Engineer: The site on N-alpha-acetyltransferase 40 from Araneoidea combines an exposed strand edge, greasy helix faces and scattered charges. How does a minibinder satisfy all three?

The target: MESFYNKSDWGWEDNFKLKELTDKDARFLIVRDSTDKIVGFSHFRFDMESNYPILYCYELQIENAIQRKGVGKHLMSILTLIAYKFKLVKILLTVFKDNTAGLNFYRNSLHFGRDESCPYDEEGKCYLILRKSIDKAEISNIKC

The starting binder: MLTIEDGRMTIEADGKTYRVLLVSARKLSPRHRFANVAEVLEFRRRLIERGELRPGSTSDRVN

Computed backbone of the complex, before any changes:
């Protein structure tokens, strides 16, 4: 599929990410500050998993200077509202096990749990698949 | 604080206001899709240069 040897290391990653972000199914939340400068984003898509409609969060990035101020949590709240509006059953995402900050954010701050599709620990995978099920209680917690 | 009114999404945190826009690639011409992605990719590159990009890859799940 890819030939890592035929491209510069940093050039290959940029090309792969470009193709991912230009996919016709890609959707974004883009965060701009008062000067119209982008300071964060999320890339997500609607998808089907075993005939159930889901929202898959591909990426969430927040400028470090504004982290821990609730912006990331608010973006996930928006994704939750979108998923509820379109009657999706859950939000899914993949997180690497060595991403300690991400694991803490999703599992401890946002209360994501392991999805049934998540590899068991015995399989030795480097990632977890986490989910947030969509229900009415989650929506009531979003209203500010 | 997150506010959603008349399709406008704003976040207020630490006395600052942030505007959140929903962008769907399906509703953009190919030229506008690449223009939007270029801004996102530039932002990602700035985070990488500063060592601030959150680690991990979510693309593996799709395949």

Analyst: It pairs a strand with that edge and lays a helix alongside. All structures and outcomes here are model predictions, so experiments might disagree.

Engineer: Binder Ala25 goes to Arg, Leu41 to Phe and Arg61 to Asn, originally contacting target Ala26, Lys17 and Glu49/Tyr56, respectively. True or false: predicted binding suffers.

Analyst: False; it improves, making this the baseline. The pose shifts: Arg25 meets target Lys24, Asn61 lacks steady contacts, and Phe41 covers target Asp14, Leu18 and Leu21. That broader packing may help, though no mutation is isolated.

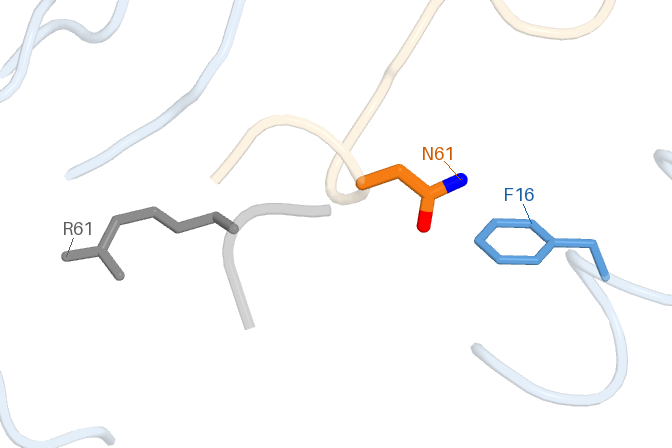
Arg61 to Asn near target Phe16, with the old side chain gray (overlaid on the new pose), the new orange and the target blue. Dashes in these pictures mark polar contacts in a single prediction; the text goes by what most predictions agree on, which may be fewer bonds.

Engineer: Binder Leu21 and Asn36, both contacting target Ile30, become Glu and Leu, and that Phe41 becomes Ile. What happens to predicted strength?

Analyst: Nothing notable. Glu21 gains a salt bridge to target Arg32, Leu36 loses a hydrogen bond there, and Ile41 reaches only target Leu18. Gains and losses may cancel.

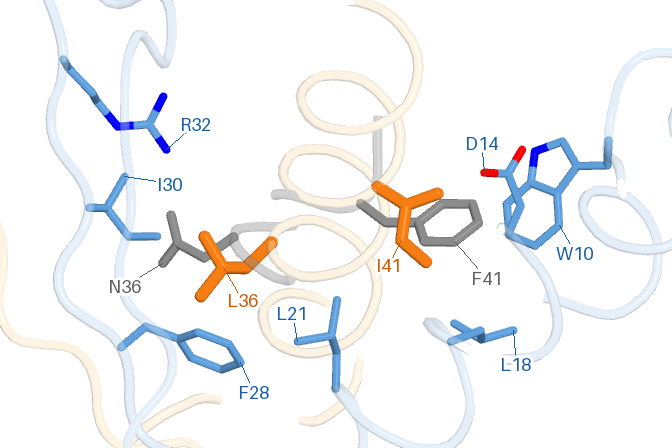
Phe41 to Ile and Asn36 to Leu, with target Leu18, Ile30 and Arg32.

Engineer: Binder Ile11, against target Val71 and His74, becomes Thr; Phe43, over target Ile38 through Phe41 and Glu63, becomes His. Does that sacrifice predicted strength?

Analyst: Yes, severely. Thr11 hydrogen-bonds to target His74 but leaves Val71, and His43 loses target Gly40. Both patches probably prefer nonpolar cover.

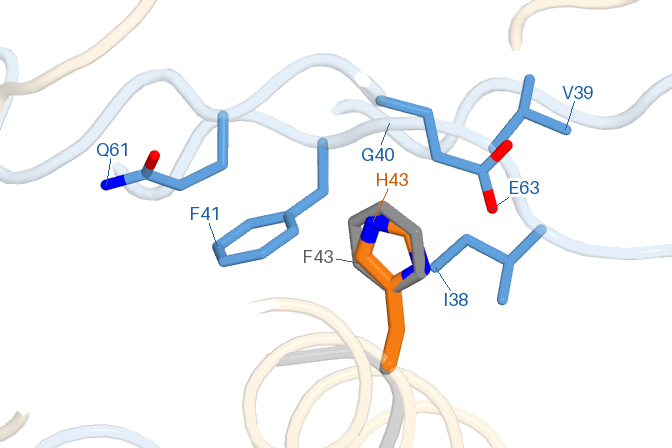
Phe43 to His beside target Ile38 through Phe41.

Engineer: Binder Arg19, salt-bridged to target Asp36, becomes Glu; Ile48 to Asn and Gly56 to Trp replace residues with little target contact. True or false: modelled binding drops.

Analyst: True. The pose shifts, and although Trp56 packs around target Tyr58 and Tyr106, Glu19 faces target Asp36. Repulsion between those acids may contribute.

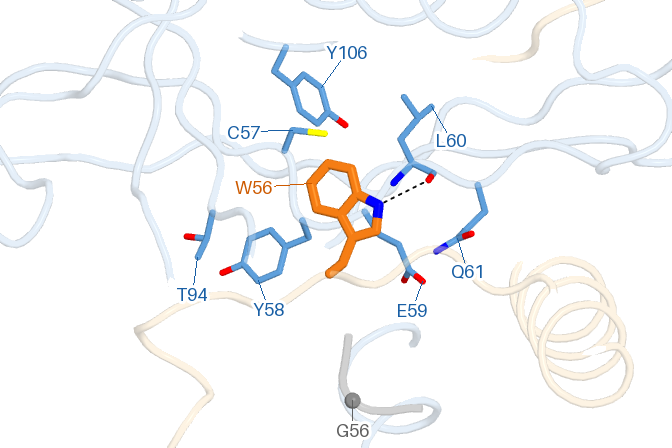
Gly56 to Trp near target Tyr58 and Tyr106, with the old binder superimposed.

Engineer: Binder Leu22 touches target Leu29 and Phe44; Val37 touches target Leu21, Thr22 and Phe28. What does changing both to Tyr do?

Analyst: It weakens the predicted complex. Both keep their partners, and Tyr22 adds a hydrogen bond to target Arg27. The contacts don't explain the loss; crowding is possible.

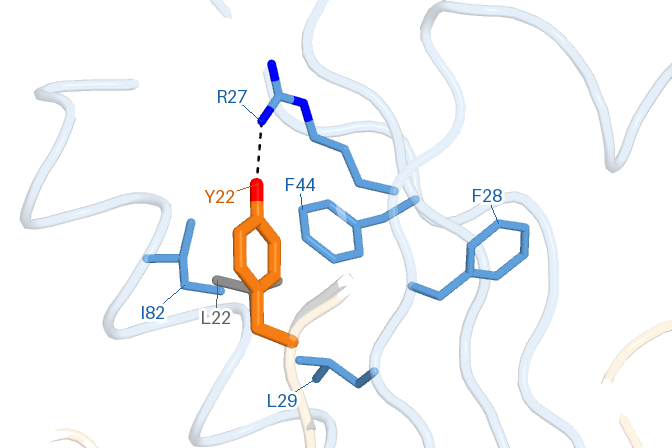
Leu22 to Tyr among target Arg27, Leu29 and Phe44.

Engineer: Do binder Arg19 to Asn and Phe43 to Ser, at target Asp36 and the Ile38 patch, cost affinity?

Analyst: Yes, computed affinity falls. Asn19 keeps the backbone pairing without the salt bridge, and Ser43 touches only target Ile38. Serine is probably too small to cover that surface.

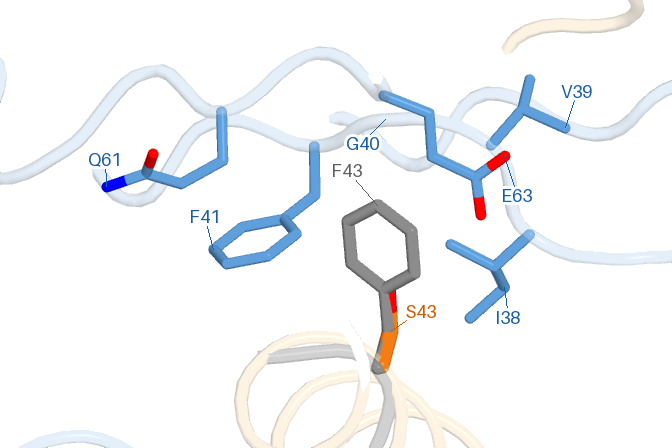
Phe43 to Ser beside target Ile38 through Phe41.

Engineer: Binder Ser59 and Val62, without steady target contacts here, become Asn and Ile. True or false: predicted binding declines.

Analyst: False; it holds. Asn59 hydrogen-bonds to target Tyr106, while Ile62 finds no partner. A new polar bond may merely replace one with water.

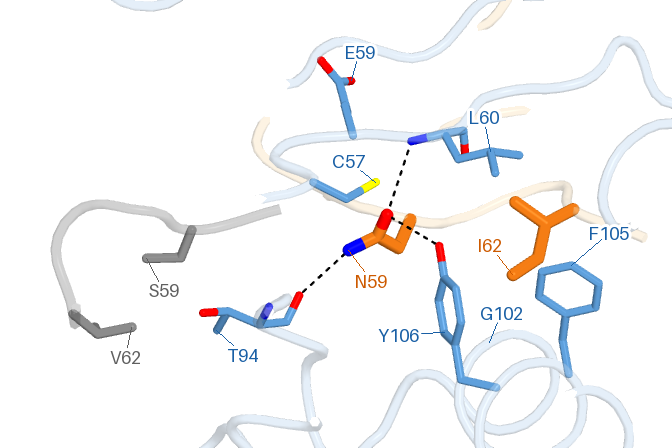
Ser59 to Asn and Val62 to Ile near target Glu59 and Tyr106, with the old binder superimposed.

Engineer: Binder Ser24, grazing target Arg27, becomes Thr; Phe34, clear of the target, becomes Arg. How does the complex respond?

Analyst: It strengthens in the prediction, and this becomes the baseline. Thr24 rests against target Arg27, perhaps through its extra methyl. Arg34 makes no steady contact but could suit solvent better, so either might be responsible.

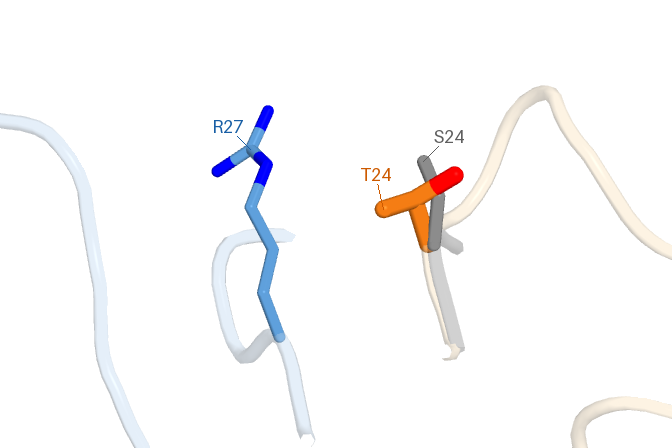
Ser24 to Thr beside target Arg27.

Engineer: Binder Leu22, on target Leu29 and Phe44, becomes Phe; Arg44, contacting target Lys17, Phe41 and Glu59, becomes Leu. Is predicted strength sacrificed?

Analyst: Yes. Phe22 additionally reaches target Ile82, but Leu44 keeps only target Phe41. Losing the Glu59 salt bridge may matter, as may another ring at position 22.

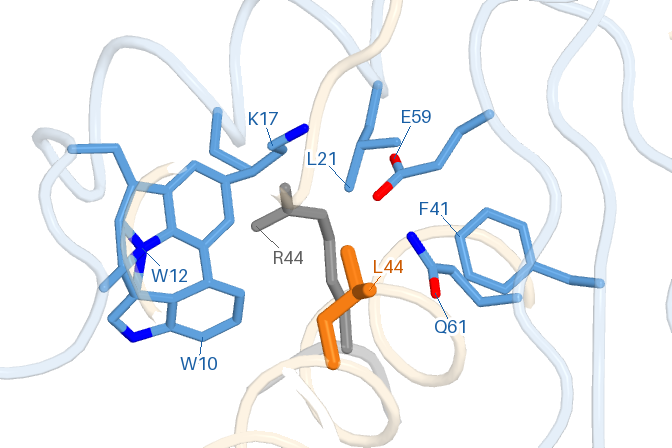
Arg44 to Leu near target Lys17, Phe41 and Glu59.

Engineer: Binder Leu21, paired with target Ile30, becomes Glu; Arg33, bonded to the target's Asp23 and Ala26 backbone, becomes Phe; Arg54, bridging target Asp98, becomes Lys. True or false: modelled binding worsens.

Analyst: False; it is comparable. Lys54 loses its bridge, Glu21 forms one with target Arg32, and Phe33 trades hydrogen bonds for packing on target Phe28. These plausibly offset each other.

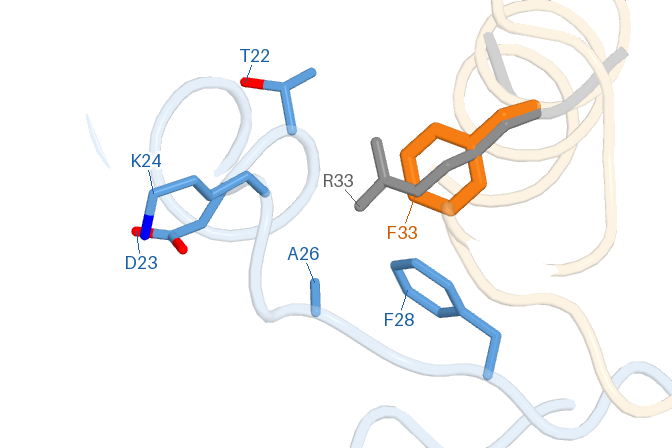
Arg33 to Phe near target Asp23, Ala26 and Phe28.

Engineer: Binder Glu39, bridging target Arg32, becomes Lys; Arg45, brushing target Trp10 and Asp14, becomes Lys; Asn63, against target Arg68, becomes Asp. What is the expected effect?

Analyst: Little change in predicted strength. Lys39 loses its salt bridge, Lys45 gains one with target Asp14, and Asp63 bonds to the target's Arg68 and Gly70 backbone. Such polar contacts seem exchangeable.

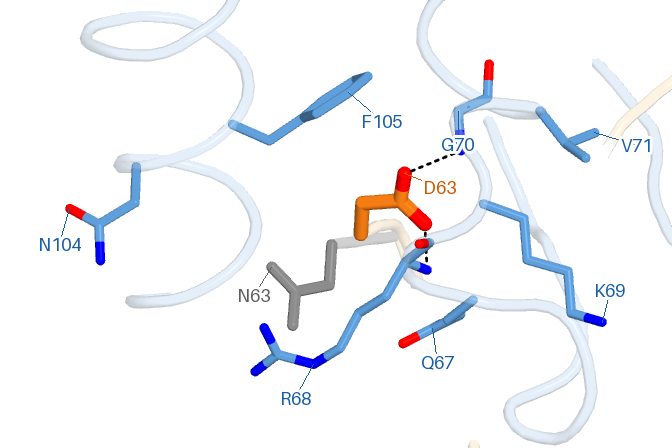
Asn63 to Asp near target Arg68, Gly70 and Phe105.

Engineer: Binder Leu21, opposite target Ile30, becomes Glu; Val37, on target Leu21, Thr22 and Phe28, becomes Ala; Asp60, bonded to target Leu60, Asn99 and Tyr106, becomes Ala. Does binding pay?

Analyst: Yes, it is predicted to weaken. Glu21 again bridges target Arg32, but Ala37 retains only target Thr22 and Ala60 hardly makes contact. Either truncation could be responsible.

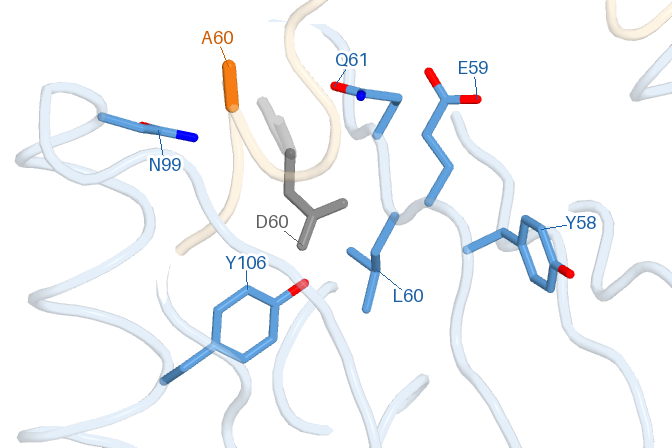
Asp60 to Ala near target Leu60, Asn99 and Tyr106.

Engineer: Binder Leu2 and Met9, both on target Ile78, become Phe and Asp; Asn63, on target Arg68, becomes Leu. True or false: computed affinity falls.

Analyst: False; it stays similar. Phe2 covers target Ile78 and Ile82, Asp9 hydrogen-bonds to target His74, and Leu63 meets target Phe105. New packing may make up for the methionine.

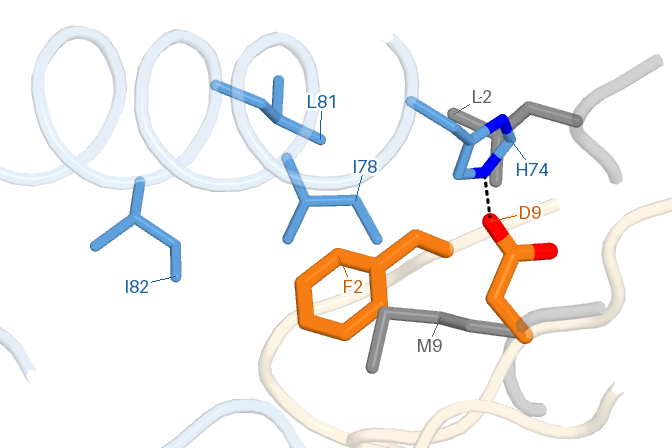
Leu2 to Phe and Met9 to Asp near target His74, Ile78 and Ile82, with the old binder superimposed.

Engineer: What about binder Leu21 to Met, opposite target Ile30, with Asp60 and Val62 to Ala, both currently touching target Leu60?

Analyst: Predicted strength is essentially unchanged. Met21 keeps the strand pairing, while the alanines' backbones bond to target Asn99 and Gln67. Asp60 looks dispensable, which points toward Val37 in the earlier loss.

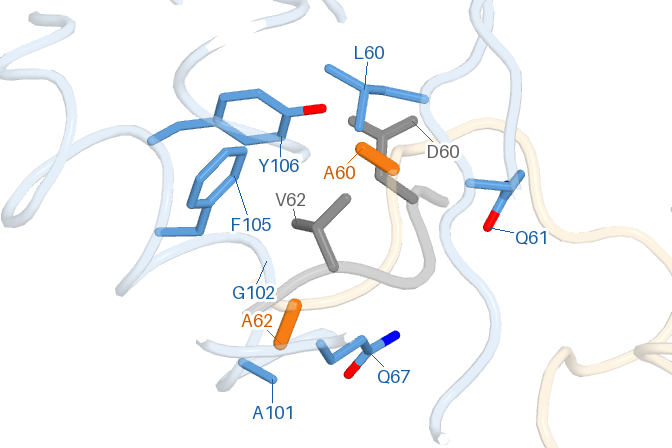
Asp60 and Val62 to Ala near target Leu60, Gln67 and Tyr106.

Engineer: Binder Val23, on target Phe28 and Ile30, becomes Ala; Phe41, on target Asp14, Lys17, Leu18 and Leu21, becomes Tyr. Is strength sacrificed?

Analyst: Yes, in the prediction. Tyr41 hydrogen-bonds to target Asp14 but leaves Lys17, and Ala23 keeps only its backbone pairing. Reduced nonpolar packing is a plausible cause.

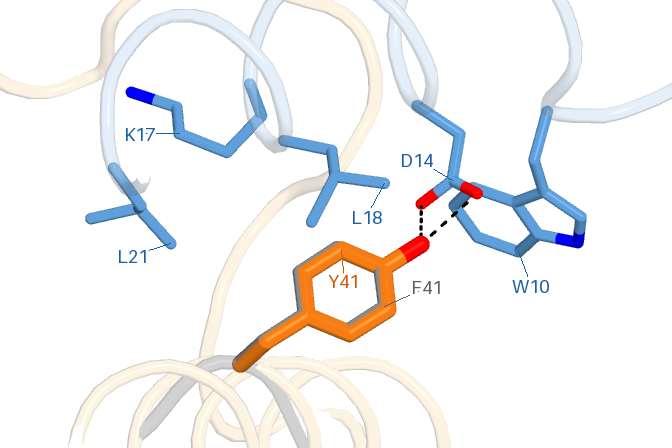
Phe41 to Tyr near target Asp14, Lys17 and Leu18.

Engineer: Binder Val20, on target Leu29, Leu75 and Ile78, becomes Ala; Val40, on target Phe28, Ile30 and Phe41, becomes Lys; Asp60, by target Tyr106, becomes Trp. True or false: predicted binding deteriorates.

Analyst: True, sharply. Ala20 scarcely reaches its neighbours, Lys40 puts a charge against the same greasy residues, and Trp60 moves to target Thr94, Phe96 and Tyr127. A cavity and a buried charge are likely culprits, though neither is isolated.

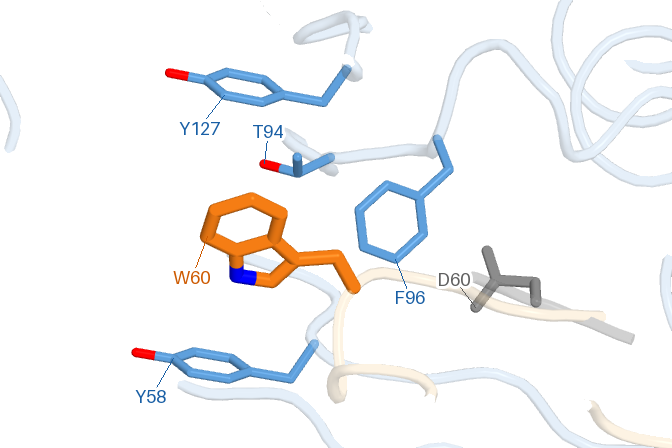
Asp60 to Trp near target Thr94, Phe96 and Tyr127, with the old binder superimposed.

Engineer: Which design comes out best?

Analyst: The baseline carrying Ser24 to Thr, Ala25 to Arg, Phe34 to Arg, Leu41 to Phe and Arg61 to Asn. It is predicted to bind better than the start, with a confidently modelled interface.

Its sequence: MLTIEDGRMTIEADGKTYRVLLVTRRKLSPRHRRANVAEVFEFRRRLIERGELRPGSTSDNVN

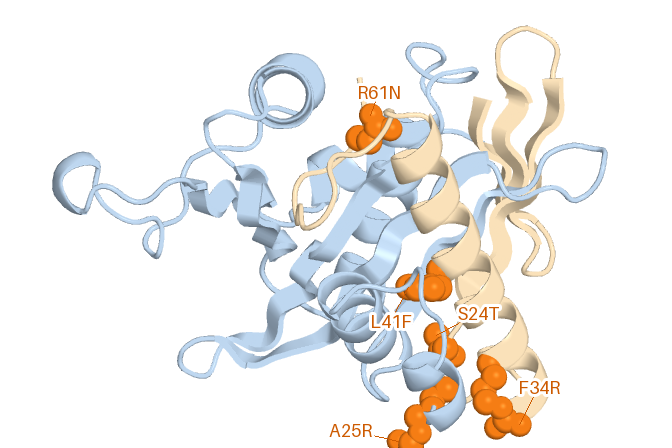
The final complex, target pale blue and binder pale orange, with changed side chains as orange spheres.

Engineer: What does this target want from a binder?

Analyst: The predictions favor backbone pairing from binder positions 19, 21 and 23 to target Arg32, Ile30 and Phe28, surrounded by aliphatic side chains: Ile11, Val20, Leu22, Val23, Val37 and Val40. On the binder helix, they favor Phe43 over the target's Ile38 patch, a hydrophobe at 41 against target Leu18, and Arg44 by target Glu59. Keeping binder Arg19 and Thr24 also looks sensible, while position 21 and the tail tolerate more variety.

Since the mutations come in groups, each preference is an inference. The predictions argue against shrinking the core valines, putting polar or charged groups at 11, 40 or 43, and placing rings at 22.